# Reshaping a nanobody surface against an Ig-like domain, one replacement at a time

The target is an Ig-like domain-containing protein from Actinomadura, and the binder is a nanobody. Nobody has measured binding here: every structure and every effect described below is the output of a structure prediction model.

Target sequence: MRSLTALFLLLCAACTSHDPPKAAQPKPGPCESGDVTLTARRGERPPPLCLTVGAVLRVVAEPSSRQPWSPLTSTDEQVLSCVSRPGSEGTITATCTARRPGRATVATVTAPFPGDPRGPAQFRWTRQIEVVAHGRA

Starting nanobody sequence: QVQLQESGGGLVQPGGSLRLSCAASGSISSINIRGWYRQVPGKERELVATINSAGDTVFADSARGRFTISRGNAKNTVYLQMNNLKPEDTAVYYCWSLRIPPDFTDTWGQGTQVTVSS

In silico complex, binder last:
Amino acid sequence: MRSLTALFLLLCAACTSHDPPKAAQPKPGPCESGDVTLTARRGERPPPLCLTVGAVLRVVAEPSSRQPWSPLTSTDEQVLSCVSRPGSEGTITATCTARRPGRATVATVTAPFPGDPRGPAQFRWTRQIEVVAHGRA
Amino acid sequence: QVQLQESGGGLVQPGGSLRLSCAASGSISSINIRGWYRQVPGKERELVATINSAGDTVFADSARGRFTISRGNAKNTVYLQMNNLKPEDTAVYYCWSLRIPPDFTDTWGQGTQVTVSS
Repeated sequence: MRSLTALFLLLCAACTSHDPPKAAQPKPGPCESGDVTLTARRGERPPPLCLTVGAVLRVVAEPSSRQPWSPLTSTDEQVLSCVSRPGSEGTITATCTARRPGRATVATVTAPFPGDPRGPAQFRWTRQIEVVAHGRA
Repeated sequence: QVQLQESGGGLVQPGGSLRLSCAASGSISSINIRGWYRQVPGKERELVATINSAGDTVFADSARGRFTISRGNAKNTVYLQMNNLKPEDTAVYYCWSLRIPPDFTDTWGQGTQVTVSS
């Protein structure tokens, strides 16, 4: 069968990156070497972020009084070390330092709705972080 | 699969103290956030405190200043120290854990009764 599908599959196999092509995929930024500030909002799915060793990531979660945000958690504290402080209105502020090359995910979640374990789903916020050595962007 | 077991609940007079324990077993290497919720009979379940793997904490307003949360890493146990207890603290206290990536998976304990009355 001669078709655009066959040609598309061949082109897709040659052009497919690690992230599948979705028209709305947020662009990855360049690797950051300074301070970066992000706002964590419900329903957002920000693109992966690249940091150089020594960069500082600051995350501020939007207010969530009825479902407070958890402390921000890094899946690999050796790569990206985070310290969180709670604020008013259920907010969380975290400061993360890029320590070693590698990958980590930072995440925070709202508490479940009070009084009903089957209540509204937790909202979650995650960001994939790649840490590179200085001069290797 | 994670299993959570609470202990340390009981009856205490106002102004007293209790220490709750939550031991985790099973696939515990992936647990990232631990915490305590409570439910007063006839009311909604509410957050009491959370702690992450870095030791950072969040407390509900009703608990701040009176309760502390800590980890005992050797047994993967989380503690809730409750001081200056009030009748309003009477509730079933549930241990909770959350695994983060690759998915968000909650696990709940069976609950332990705390009763504060004279």

Residues are numbered sequentially along each chain as shown, not by an antibody numbering scheme.

The site poses a mixed chemical problem. Much of it is greasy and rigid: target prolines 68, 71, 86, 112 and 114, with Trp69, Ala107 and Val109. Between these lie small polar residues such as Ser70, Thr73, Thr75 and Ser84, and the positively charged Arg124 sits at one edge. A binder must cover the greasy surface while still giving polar groups suitable partners. In the starting model, the nanobody's CDR2 lies over Pro71 and its neighbours, CDR3 covers the strand around Val109, CDR1 meets Ser70 and Thr73, and framework residues reach the prolines at 112 and 114.

Each variant below is compared with the template, meaning the best design so far. A replacement is carried forward only if the variant outperforms that template in silico.

1. The variant carries T57I, in CDR2. It is predicted to be strongly deleterious, so the starting design remains the template. Binder Thr57 makes only light contact with target Pro71 and Pro86. With isoleucine there, the model no longer settles on a reliable placement for the nanobody. Greasy prolines might seem to invite a greasy side chain, but the added bulk probably does not fit at this spot.

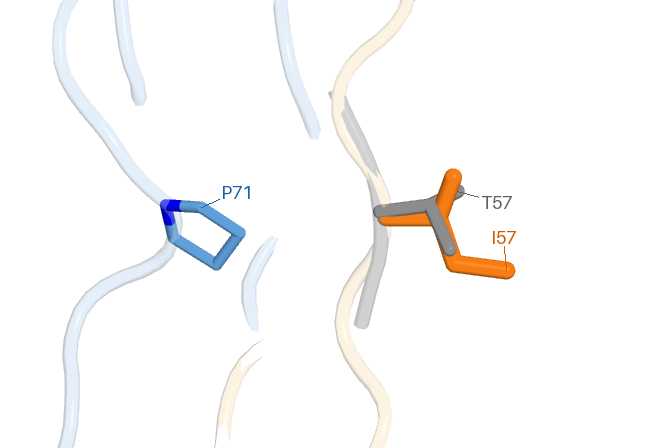
T57I, with the variant laid onto the earlier design's pose: old side chain gray, new one orange, target Pro71 blue. These views use one predicted model apiece and draw its polar contacts as dashes; the text counts only contacts that most of the models share.

2. The variant carries F104Y, in CDR3. It strongly underperforms the template in silico and is not kept. Binder Phe104 lies against target Ala107, Val109, Arg124 and Thr126, and with tyrosine the predicted binding mode loses its confidence. The two side chains differ by one hydroxyl, so the likely problem is a polar group placed where the phenylalanine ring was buried against a largely greasy surface.

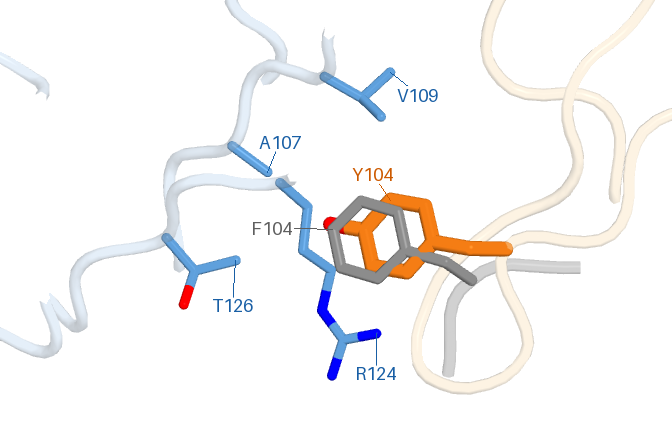
F104Y, shown with target Ala107, Val109, Arg124 and Thr126.

3. The variant carries I33L, in CDR1. It is predicted to be beneficial and becomes the new template. Both the old isoleucine and the new leucine rest on target Ser70, so the listed contacts do not explain the gain. The two side chains are equally greasy and equal in size, differing only in where they branch; a slightly better fit is a reasonable guess, no more.

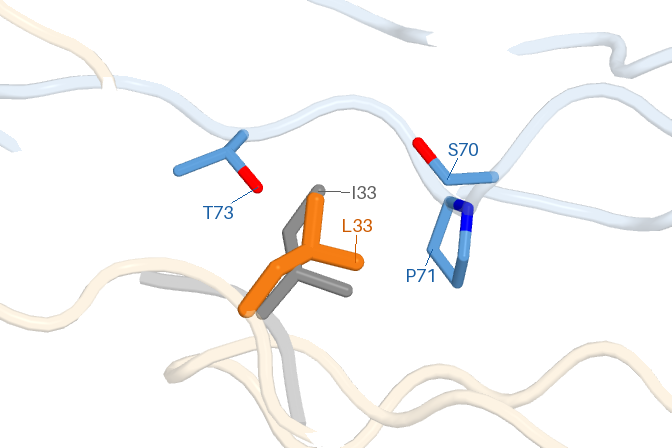
I33L, shown with target Ser70, Pro71 and Thr73.

4. The variant carries V58T, in CDR2. It is predicted to be strongly damaging, and the template with Leu33 stands. Binder Val58 sits against target Ser70 and Pro71; Thr58 keeps Pro71 but loses Ser70. Threonine is close to valine in size but brings a hydroxyl, which probably suits this proline-lined patch poorly.

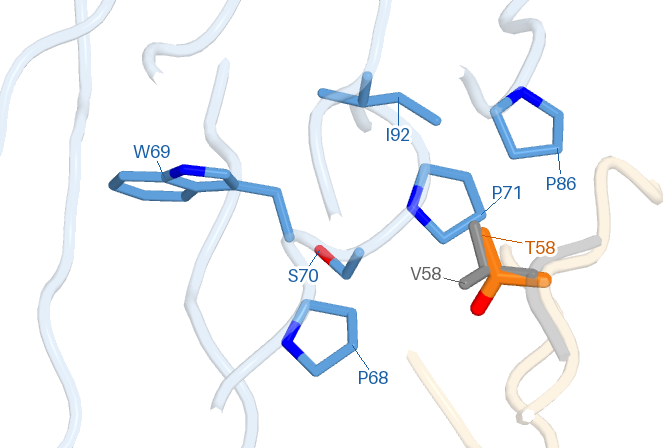
V58T, shown with target Pro68, Trp69, Ser70, Pro71, Pro86 and Ile92.

5. The variant carries P101D, in CDR3. It outperforms the template in silico and is carried forward alongside I33L. The change is not a simple gain in contact at the position itself: Pro101 rests against target Thr75, whereas Asp101 only grazes it. Elsewhere, binder Leu33 now also reaches target Thr73. One plausible reading is that a polar side chain is more at ease than proline beside a threonine.

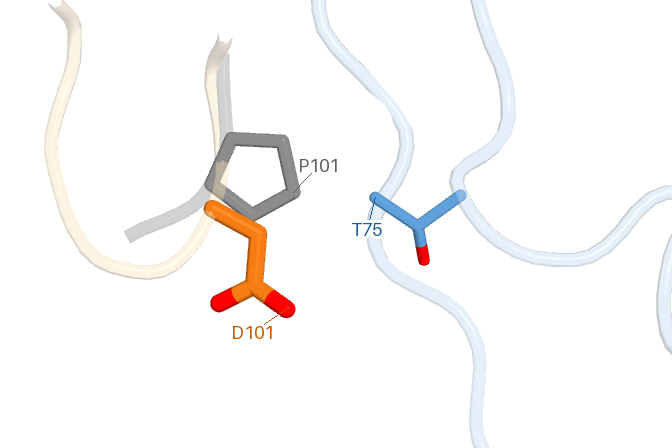
P101D, shown with target Thr75.

6. The variant carries N32A, in CDR1. It is predicted to be deleterious, so the template keeps Asn32. The contacts do not reveal why. Both residues lie against target Thr73 and hydrogen-bond to it through their own backbone, which a change of side chain leaves in place. The variant even gains a salt bridge between binder Asp106 and target Arg124. What alanine lacks is a polar side chain, and that loss may be what counts.

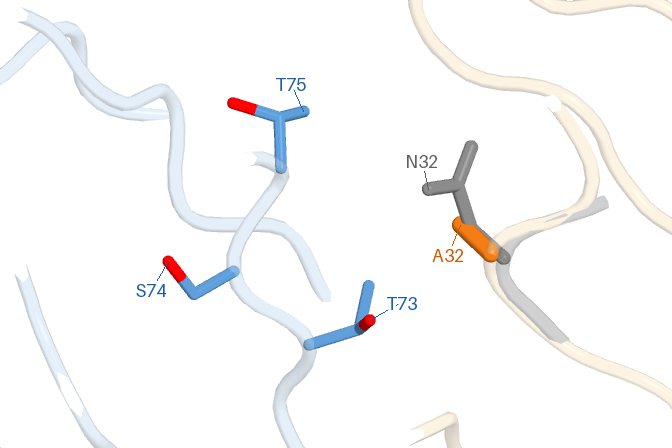
N32A, shown with target Thr73, Ser74 and Thr75.

7. The variant carries V58W, in CDR2. It is predicted to be strongly deleterious and is set aside. Trp58 trades target Ser70 for Pro86 while keeping Pro71, but the whole nanobody shifts in the model. Binder Leu47 picks up Ser70 and Pro71, and the backbone of Phe104 gains a hydrogen bond to Arg124; in exchange, Asn32 loses Thr73 and Leu33 loses Ser70. The likeliest cause is size, since tryptophan is far larger than valine.

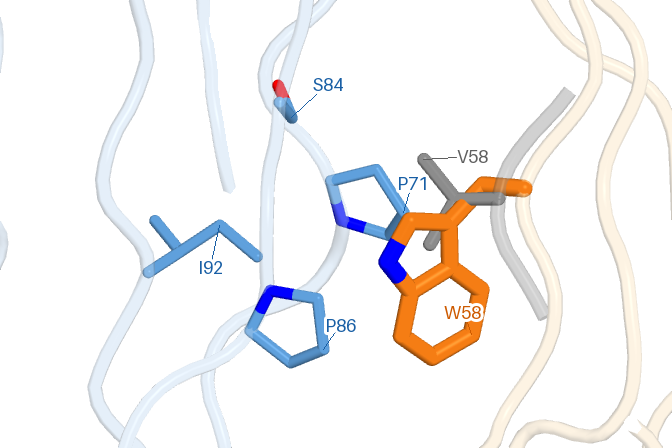
V58W, with the old binder laid onto the new pose, shown with target Pro71, Ser84, Pro86 and Ile92.

8. The variant carries L98K, in CDR3. It strongly underperforms in silico, and the template is unchanged. Binder Leu98 sits on target Val109; with lysine in its place, the model cannot place the nanobody with any certainty. Setting a positive charge against a greasy valine, with no acidic partner evident, probably costs more than it returns.

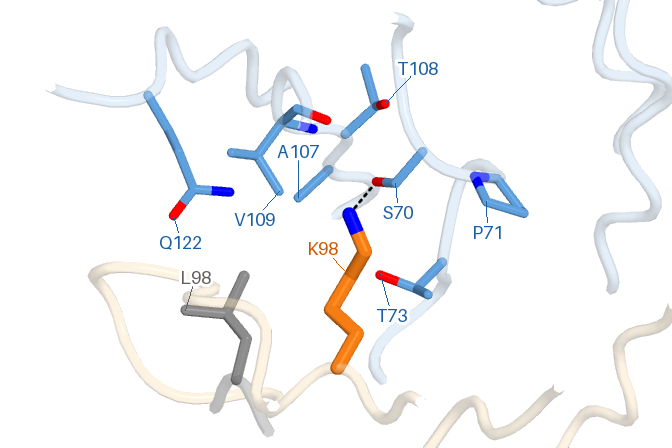
L98K, shown with target Ser70, Pro71, Thr73, Ala107, Thr108, Val109 and Gln122.

9. The variant carries N32D, in CDR1. It is predicted to be neutral, and the template is retained. Asp32 gives up the backbone hydrogen bond to target Thr73 and touches Thr73 and Thr75 only lightly, while Leu33 also loses Thr73. Against that, binder Asn52 gains contact and a hydrogen bond with Thr73, and Asp101 gains a hydrogen bond to Thr105. These losses and gains may roughly cancel.

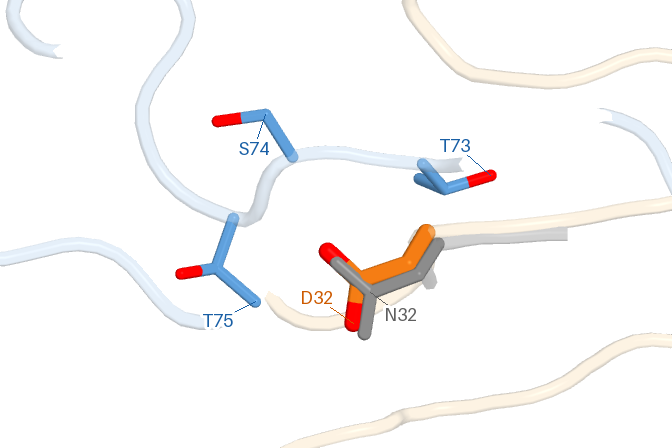
N32D, shown with target Thr73, Ser74 and Thr75.

10. The variant carries T50W, in CDR2. It is predicted to be advantageous and joins I33L and P101D in the template. Thr50 merely brushes target Ser70 and Pro71, while Trp50 spreads over Pro68, Trp69, Ser70, Pro71, Thr110 and Ala111. Some neighbours give ground: binder Tyr37 loses Ala111, Leu47 loses Pro68, and Trp108 loses Pro112. Binder Val58, however, gains Pro86. A broad aromatic side chain probably suits this proline-rich surface.

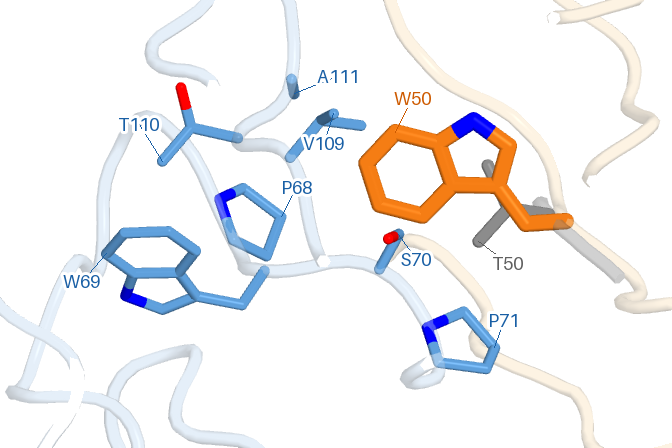
T50W, shown with target Pro68, Trp69, Ser70, Pro71, Val109, Thr110 and Ala111.

11. The variant carries D56K, in CDR2. It is predicted to be damaging, and Asp56 stays. In the template, Asp56 lies against target Pro71, Val83 and Ser84, and its side chain hydrogen-bonds to the backbone of Ser84. Lys56 keeps only a faint touch on Val83, and binder Trp50 loses Trp69 and Thr110. Losing the hydrogen bond is the simplest explanation.

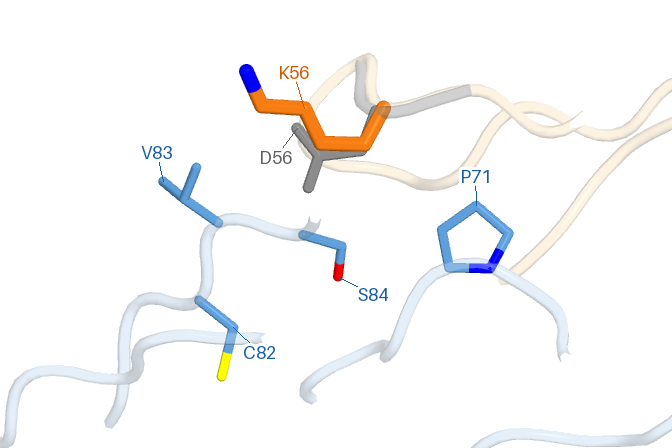
D56K, shown with target Pro71, Cys82, Val83 and Ser84.

12. The variant carries D56T, at the same CDR2 position. It too underperforms the template in silico and is not kept. Thr56 still rests on target Pro71 and Ser84, but it loses Val83 and the hydrogen bond to the Ser84 backbone. Threonine is polar, yet it is shorter than aspartate and uncharged, and it apparently does not replace that bond.

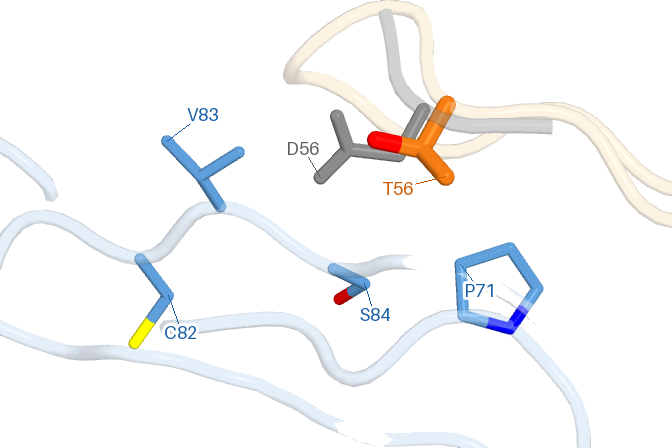
D56T, shown with target Pro71, Cys82, Val83 and Ser84.

13. The variant carries L33W, in CDR1. It is predicted to be strongly deleterious, so Leu33 remains in the template. Trp33 leaves target Ser70 for Pro71 and Thr73 and even gains a hydrogen bond to Thr73, but the nanobody adopts a different pose. The large ring system is probably too big for the space leucine fills, and the new local contacts do not make up for that.

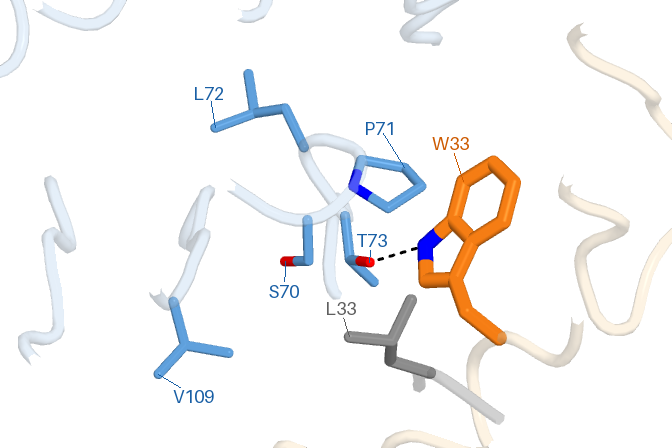
L33W, shown with target Ser70, Pro71, Leu72, Thr73 and Val109.

14. The variant carries N32K, in CDR1. It is predicted to be tolerated, with no clear gain or loss, and the template keeps Asn32. Lys32 gives up the backbone hydrogen bond to target Thr73 but lies against both Thr73 and Thr75. The wider reach of a longer side chain may offset the lost bond.

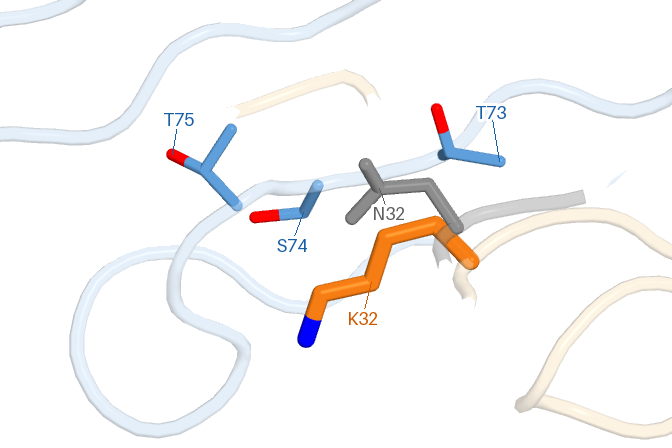
N32K, shown with target Thr73, Ser74 and Thr75.

15. The variant carries N52L, in CDR2. It is predicted to be strongly damaging and is dropped. Asn52 rests on target Pro71, and its side chain hydrogen-bonds to the backbone of Leu72; Leu52 retains only a slight touch on Cys82. The pose shifts, with binder Tyr37 losing Pro112 and Trp50 losing Trp69 and Thr110. New contacts appear, including hydrogen bonds from Phe104 to Arg124 and from Asp106 to Gln122, but they do not rescue the variant. Leucine cannot make the side-chain hydrogen bond, which is probably the heart of the matter.

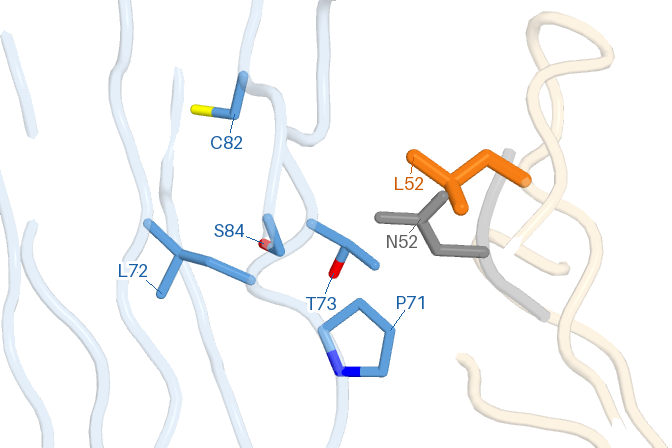
N52L, shown with target Pro71, Leu72, Thr73, Cys82 and Ser84.

16. The variant carries L98I, in CDR3. It is predicted to be neutral, so Leu98 stays. Leu98 sits on target Val109, whereas Ile98 makes only a light contact with Arg124. Despite that change, the greasy character of the position is preserved, which may be why the replacement costs little.

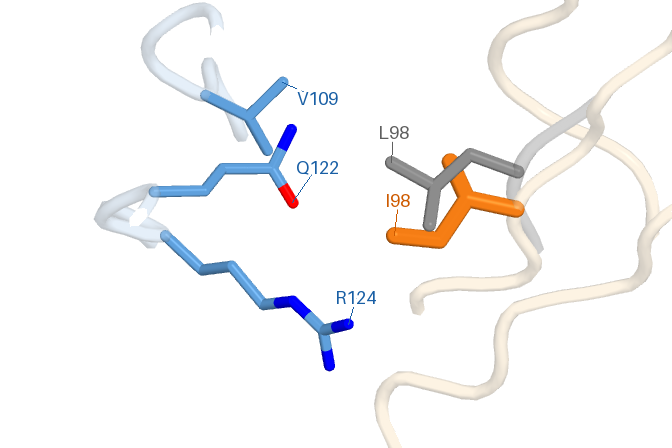
L98I, shown with target Val109, Gln122 and Arg124.

17. The variant carries D101H, in CDR3. It performs on a par with the template in silico and is not adopted. Asp101 grazes target Thr75; His101 grazes both Thr75 and Thr105, and binder Ile100 gains contact with Thr105. Both side chains are polar and both contacts are slight, which may be why exchanging them matters little.

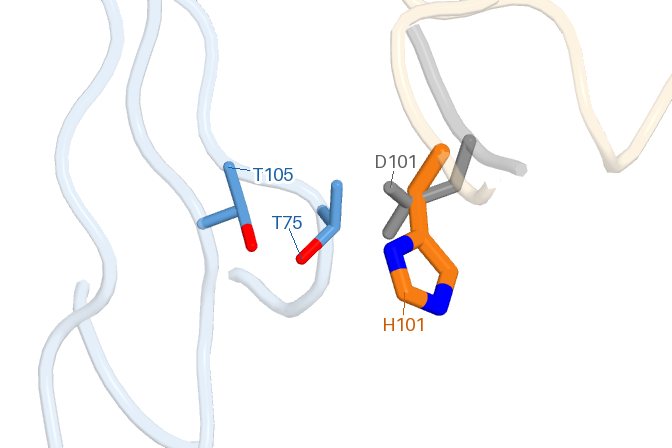
D101H, shown with target Thr75 and Thr105.

The overall best design is therefore the template carrying I33L, P101D and T50W. It is predicted to be a large improvement on the starting nanobody, with a confidently modelled interface.

Final nanobody sequence: QVQLQESGGGLVQPGGSLRLSCAASGSISSINLRGWYRQVPGKERELVAWINSAGDTVFADSARGRFTISRGNAKNTVYLQMNNLKPEDTAVYYCWSLRIDPDFTDTWGQGTQVTVSS

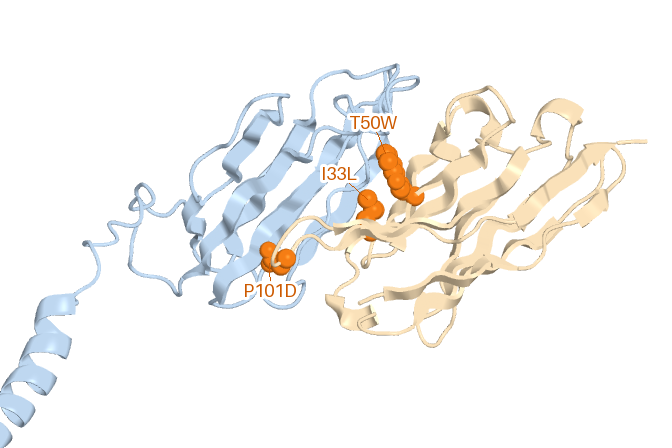
The whole final complex, target pale blue and binder pale orange, with the side chains that differ from the start as orange spheres.

What does this target want from a binder? The predictions favor a CDR2 that covers Pro71 and its surroundings with closely matched side chains. Position 50 favors a broad aromatic, although tryptophan is the only replacement tried there. Position 58 favors a compact greasy residue: valine outperforms both polar threonine and bulky tryptophan. Positions 52 and 56 favor side chains that hydrogen-bond to the target's backbone, asparagine at Leu72 and aspartate at Ser84. Position 57 is best left as threonine rather than isoleucine.

In CDR3, position 98 should stay greasy, since isoleucine is tolerated and lysine is not, and position 104 favors phenylalanine over tyrosine. Position 101 accepts aspartate or histidine, with aspartate predicted to be better than proline.

In CDR1, position 33 favors leucine over isoleucine and has no room for tryptophan. Position 32 appears to prefer a polar side chain: aspartate and lysine match asparagine, while alanine falls behind, though the contacts do not show why.

The things to avoid are charge against Val109, extra bulk at positions 33 and 58, and the loss of side-chain hydrogen bonds to the target's backbone. A new contact is not proof of improvement: several variants gain contacts and are still predicted to be worse.